# Mutating a minibinder against a bacterial nitrite transporter

The target was a bacterial protein annotated as a nitrite transporter, possibly just one domain of it. Its binding site consisted of loops carrying both hydrophobic and charged side chains.

Target sequence: MIDHNKYLAGRYLEGGRVWPFVDCYGLVLEVRRDLGLPDWPEWADIRAGDGSMVEVAGKWFPTLTPCEPEEGALIALYQGSEMRHVGVVVRCGASLEAMEITQKQRTICLPLHRLKRRFVRVEYYK

Starting minibinder, 86 residues: NFKRRLKRRFDAGKGRMSPLAQRLVEAFMRHLVNMVEKGKVNEKTIREAEEIKEEIVEVVRAAGDNATVPREVLEEAIRAFKAELQ

The two are predicted to dock like this:
Amino acid sequence: MIDHNKYLAGRYLEGGRVWPFVDCYGLVLEVRRDLGLPDWPEWADIRAGDGSMVEVAGKWFPTLTPCEPEEGALIALYQGSEMRHVGVVVRCGASLEAMEITQKQRTICLPLHRLKRRFVRVEYYK
Amino acid sequence: NFKRRLKRRFDAGKGRMSPLAQRLVEAFMRHLVNMVEKGKVNEKTIREAEEIKEEIVEVVRAAGDNATVPREVLEEAIRAFKAELQ
């Protein structure tokens, strides 16, 4: 069981891979590490705004296993054909929630069904 | 030229910083470069940069590493960032 209070201390820093300084993907990696899941690549050169994140996702996501929501799964969030953001599935009591961090907001958790209000397509990978 | 200026400052201090401090300073400098490239140099982003600097220094110090050199490098980076303000 992970300590959700830890993640409230996260600070958004684009390209961040050193807790508590993470971007959206850095948070996914930190949660996976705390869950004891296998390491994923850091992709340290990815920037959100220059297309590198979309390019890496297009090449790398096919090597992952698509899944239904489960604790530790990466959440891929799309607007149109372009992936814009990622999050991670966490367990909150008996239910699963989306955890994400953005530049405008620090770490938040929300019910998975709320994601469809903000994004056209939501996919999960393990 | 801002990116090159920051890289020079990072390289000058690199040997006096722990690996943890190096990673954090480098990530911070990438953040500042990104803000400059997006035209987001303003009072709010400068204030946020000062806050992030203090948080980085505390993480380095809490790890038992030398925080004096990282603080100096971060402060120089913020001064250069402020100079991009129009």

The binder met these loops mainly through its second and third helices. All structures and binding outcomes here were computed, and none was measured. Each mutant was built on and compared with the baseline, the best design up to that point.

## L24V

Binder L24, on helix 2, lay against target V18 and F21. With valine there, predicted affinity rose, and the mutant became the baseline. V24 touched only V18, while binder R30 gained a hydrogen bond to the backbone of target E14. The shorter side chain may have let the helix settle differently.

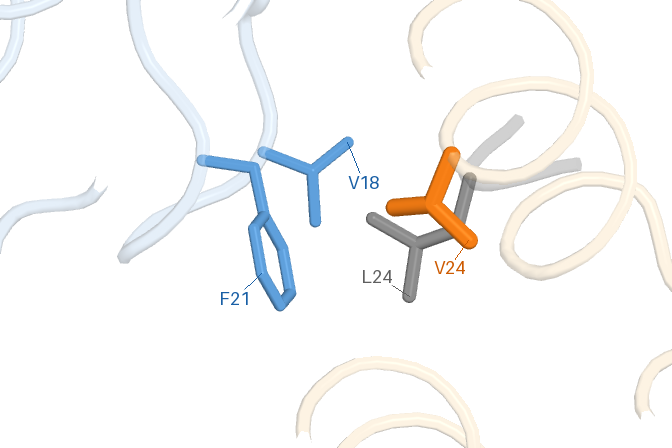
L24V beside target V18 and F21, with the old side chain gray, the new one orange and target residues blue. Dashes in these pictures mark polar contacts in a single prediction; the text goes by what most predictions agree on, which may be fewer bonds.

## N34K

Binder N34, which hydrogen-bonded to target E14 from helix 2, became lysine. The modelled interaction held about steady, so N34 stayed. Lysine formed a salt bridge with E14, perhaps repaying little more than the cost of pulling both charges from water.

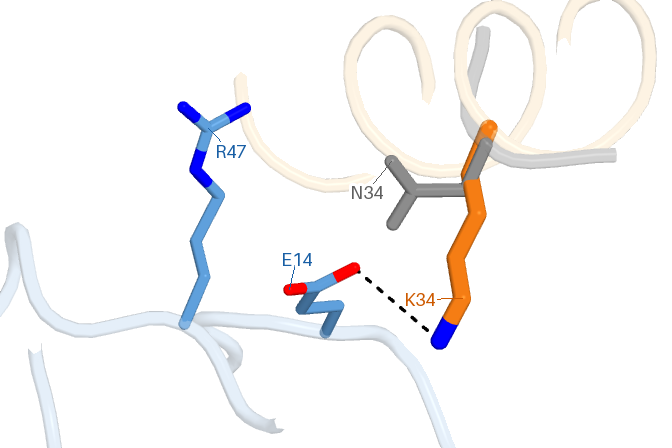
N34K with target E14 and R47.

## F28H

Histidine replaced binder F28, a helix 2 residue that only grazed target L13. Predicted affinity fell. H28 also grazed L13, but binder R30 lost its bond to target E14, and binder V59 left target P20. Phenylalanine may have supported the interface indirectly by bracing the helices.

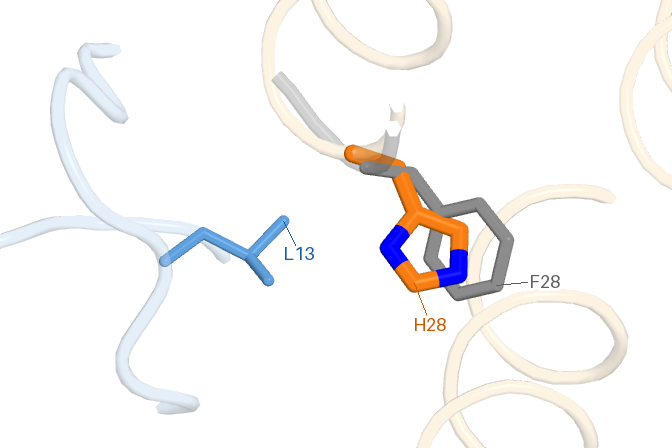
F28H next to target L13.

## I52R

On helix 3, binder I52 nestled against target R11, L13 and F21. Arginine there made the modelled interaction far weaker. No reliable bound arrangement emerged, but a positive charge would probably be unwelcome in a hydrophobic patch beside R11.

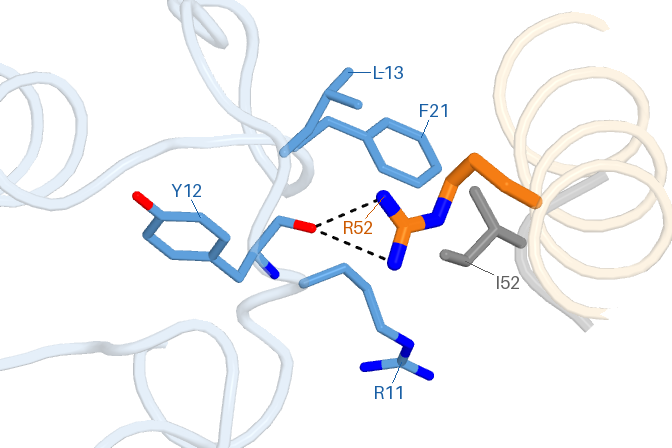
I52R among target R11, Y12, L13 and F21.

## R23Y/F28M/E51D

Binder R23 touched target V18 and paired with target E42, binder F28 brushed target L13, and binder E51 formed a salt bridge with target R11. Changing all three sent predicted affinity down sharply. The complex could not be modelled with confidence. Disturbed charge pairs were a plausible cause, though no single mutation could be blamed.

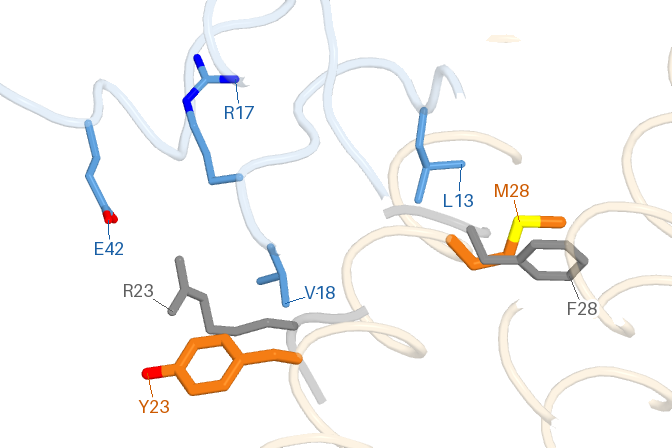
R23Y and F28M with target L13, R17, V18 and E42.

## A27K

Binder A27 rested its methyl group on target L13 from helix 2. The modelled interaction got stronger with lysine, which was carried forward. K27 kept the L13 contact, reached target G15 and hydrogen-bonded to the backbone of target A44, so its length and amino tip likely helped. Binder V24 now touched target F21, although binder I52 lost L13.

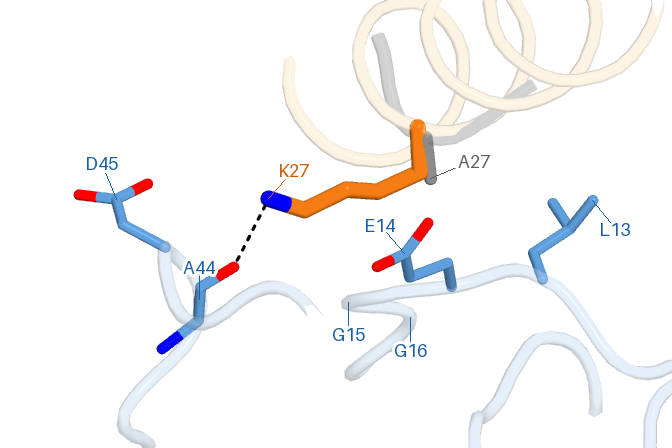
A27K with target L13, G15 and A44.

## K27Q

Glutamine then replaced binder K27, which had spanned target L13, G15 and A44. Predicted affinity dropped steeply. Q27 lay against target G16 and R17 and hydrogen-bonded to the R17 backbone, but binder L20 and V24 both came away from target V18. That lost hydrophobic packing may have outweighed the gains.

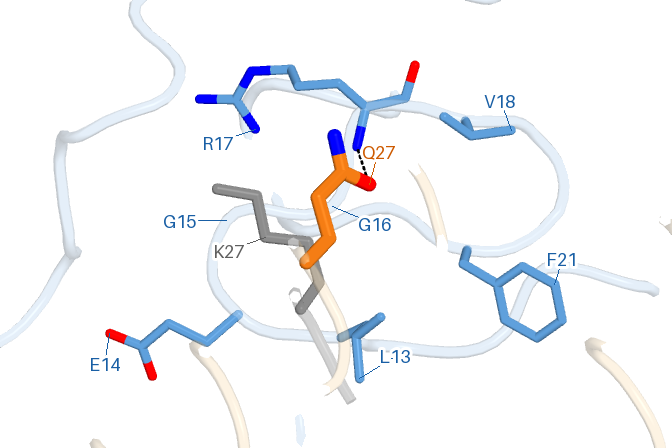
K27Q along target L13 through V18, with F21.

## V24L/N34Q/I56K

This mutant altered binder V24, which touched target V18 and F21; binder N34, bonded to target E14; and binder I56, also against F21. The modelled interaction became much weaker, leaving no dependable pose. Lysine beside the aromatic ring was a reasonable suspect, but I56K was never tested alone.

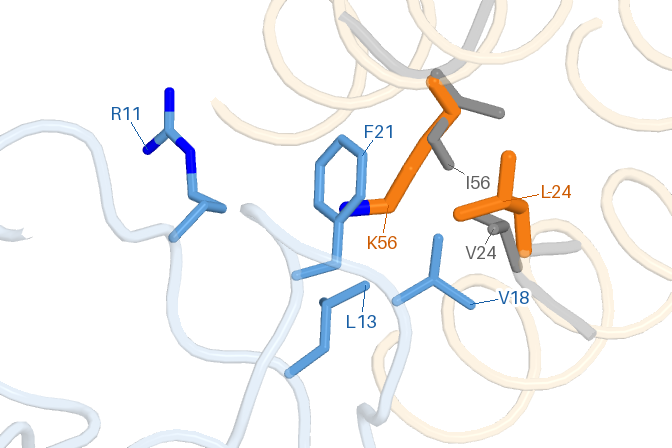
V24L and I56K, laid onto the earlier design's pose, with target R11, L13, V18 and F21.

## L20Y

Binder L20 contacted target V18 from helix 2. Swapping in tyrosine caused a large fall in predicted affinity, and the binder could not be placed confidently. The bulkier ring may not have fitted the way this particular baseline sat on the loop.

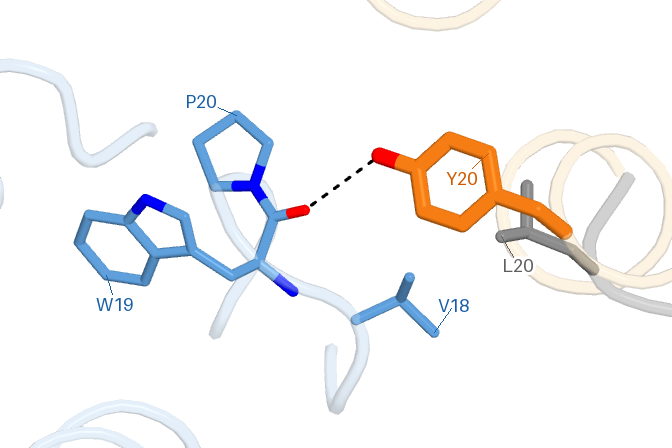
L20Y near target V18, W19 and P20.

## E55Q

Binder E55, on helix 3, formed a salt bridge with target R11 and leaned on target F21. Neutral glutamine weakened the modelled interaction. Q55 still touched F21 and hydrogen-bonded to R11, suggesting that this bond alone was a poor substitute for the charge pair.

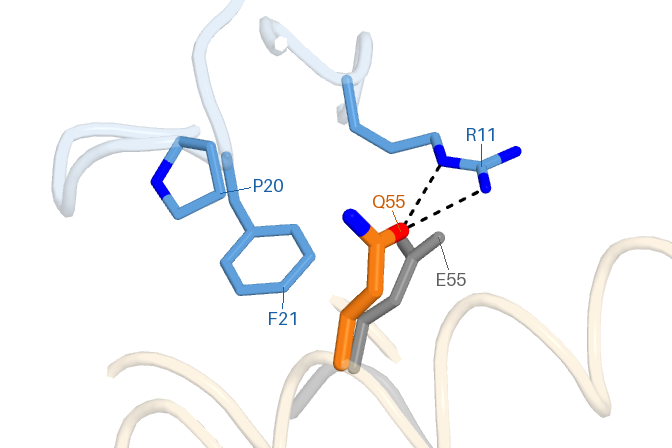
E55Q with target R11, P20 and F21.

## N1S/V24L/K27Q

Binder N1 had no lasting target contact, binder V24 touched target V18 and F21, and binder K27 reached target L13, G15 and A44. Mutating them together lowered predicted affinity.

S1 remained uninvolved, and L24 kept valine's partners. Q27 hydrogen-bonded to the backbones of target R17, V18 and F21, yet binder L20 lost V18 and binder R30 left target E14 and R47. The new bonds apparently did not cover those losses.

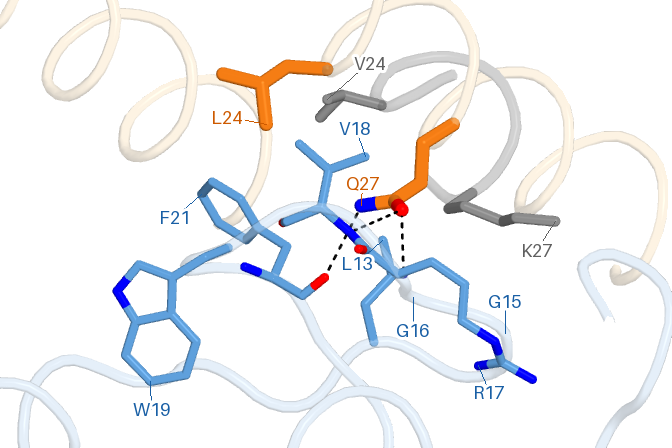
K27Q and V24L with target L13, R17, V18 and F21.

## L20Y/K27Q/K40R

Here the mutations fell on binder L20, against target V18; binder K27, against target L13, G15 and A44; and binder K40, a loop residue with no stable partner. Predicted affinity rose, and all three entered the baseline.

Y20 held V18 and hydrogen-bonded to the backbone of target W19. Q27 fitted against target L13, G16 and V18, and its amide, both a donor and an acceptor, suited the bonds it made to the R17, V18 and F21 backbones. R40 formed a salt bridge with target E14, as did binder K38 with target D50.

L20Y and K27Q had each been very costly alone. Perhaps tyrosine could reach V18 in the arrangement glutamine favored, where leucine could not. The contribution of K40R was not isolated.

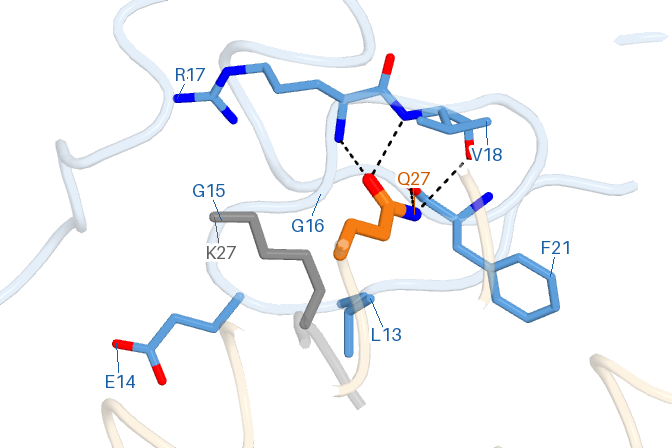
K27Q with target L13, G16, R17, V18 and F21.

## R23F

In this baseline, binder R23 lay along target V18. Phenylalanine left the modelled interaction far weaker. F23 still touched V18, but binder Q27 lost target G16 and binder K38 lost its packing against target D50. These small shifts did not fully explain so large a drop.

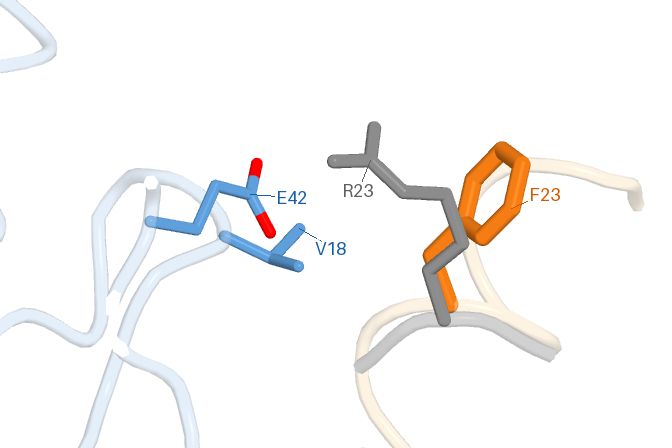
R23F with target V18 and E42.

## Y20T/R23N/K38F

Binder Y20 engaged target V18 and W19, binder R23 touched V18, and binder K38 paired with target D50. With all three replaced, predicted affinity plunged. N23 kept V18, but T20 and F38 found no consistent partners, and binder Q27 lost target L13 and its bond to target R17. Several anchors seemed to have loosened together.

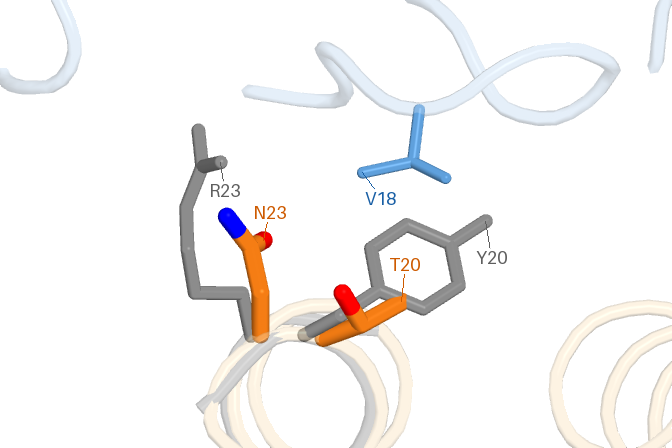
Y20T and R23N beside target V18, with the old binder laid onto the new pose.

## Y20M/Q27V/E55Y

These mutations replaced binder Y20 and Q27, both bonded to the target's loop backbone, and binder E55, the partner of target R11. Predicted affinity was essentially unchanged, and the baseline stood.

M20 touched target V18, and V27 met target L13, G15 and G16, neither keeping the backbone bonds. Y55 lay against target R11, P20 and F21 and hydrogen-bonded to the backbone of target A9. Binder R30 and N34 also gained hydrogen bonds, so gains and losses may have balanced.

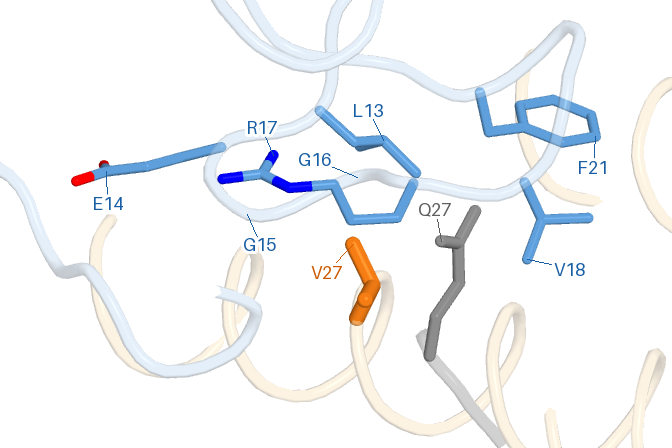
Q27V with target L13, G15 and G16.

## E55Y

Tyrosine alone replaced binder E55, which contacted target R11 and F21. The modelled interaction was about as strong as before, and E55 was retained. Y55 touched both residues and bonded to the backbone of target A9, probably compensating for the missing salt bridge as glutamine had not.

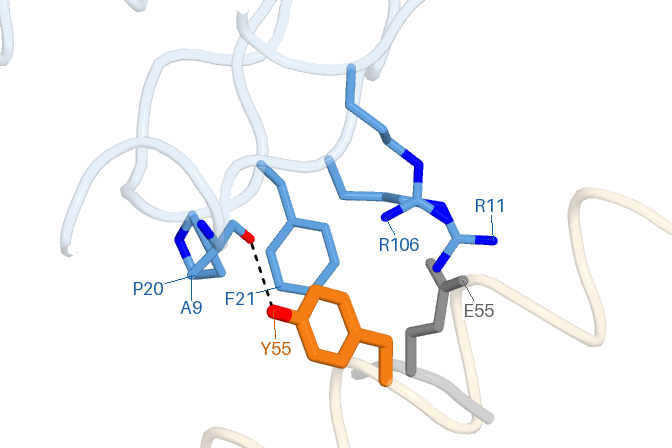
E55Y with target A9, R11, P20, F21 and R106.

## The final design

The best design carried L20Y/L24V/A27Q/K40R relative to the start. Its predicted affinity was far higher, and its interface was modelled with confidence.

Final sequence: NFKRRLKRRFDAGKGRMSPYAQRVVEQFMRHLVNMVEKGRVNEKTIREAEEIKEEIVEVVRAAGDNATVPREVLEEAIRAFKAELQ

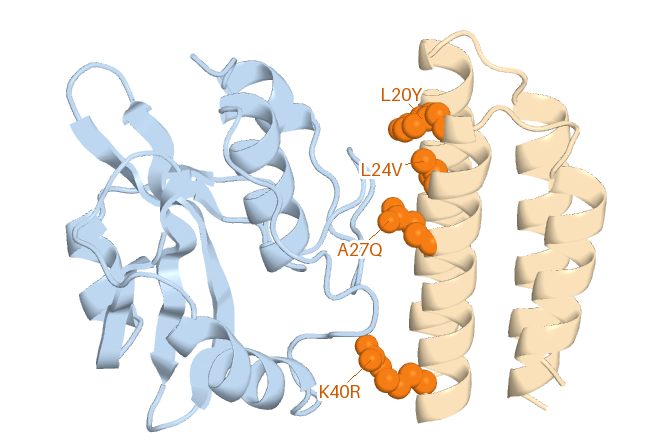
The final complex, with the target pale blue, the binder pale orange and side chains that differ from the start as orange spheres.

## What this target wants from a binder

The predictions favored hydrophobic cover for target L13, V18, P20 and F21. Binder V24, I52, I56 and V59 supplied much of it, with H31 against L13. At position 24, valine beat leucine in the only isolated comparison.

They also favored hydrogen bonds to the target's loop backbone from binder Y20 and Q27, introduced together with R40. This preference depended on context: lysine was better at 27 alongside L20, and M20/V27/Y55 did about as well as the final set.

Around this patch, the models paired binder K38 with target D50, binder R40 with target E14, and binder E55 with target R11. Position 55 accepted tyrosine, but fared worse with glutamine.

The predictions argued for keeping binder R23 and F28, and against adding Y20 or Q27 alone. They also disfavored positive charge near target F21, clearly at binder position 52 and possibly at 56.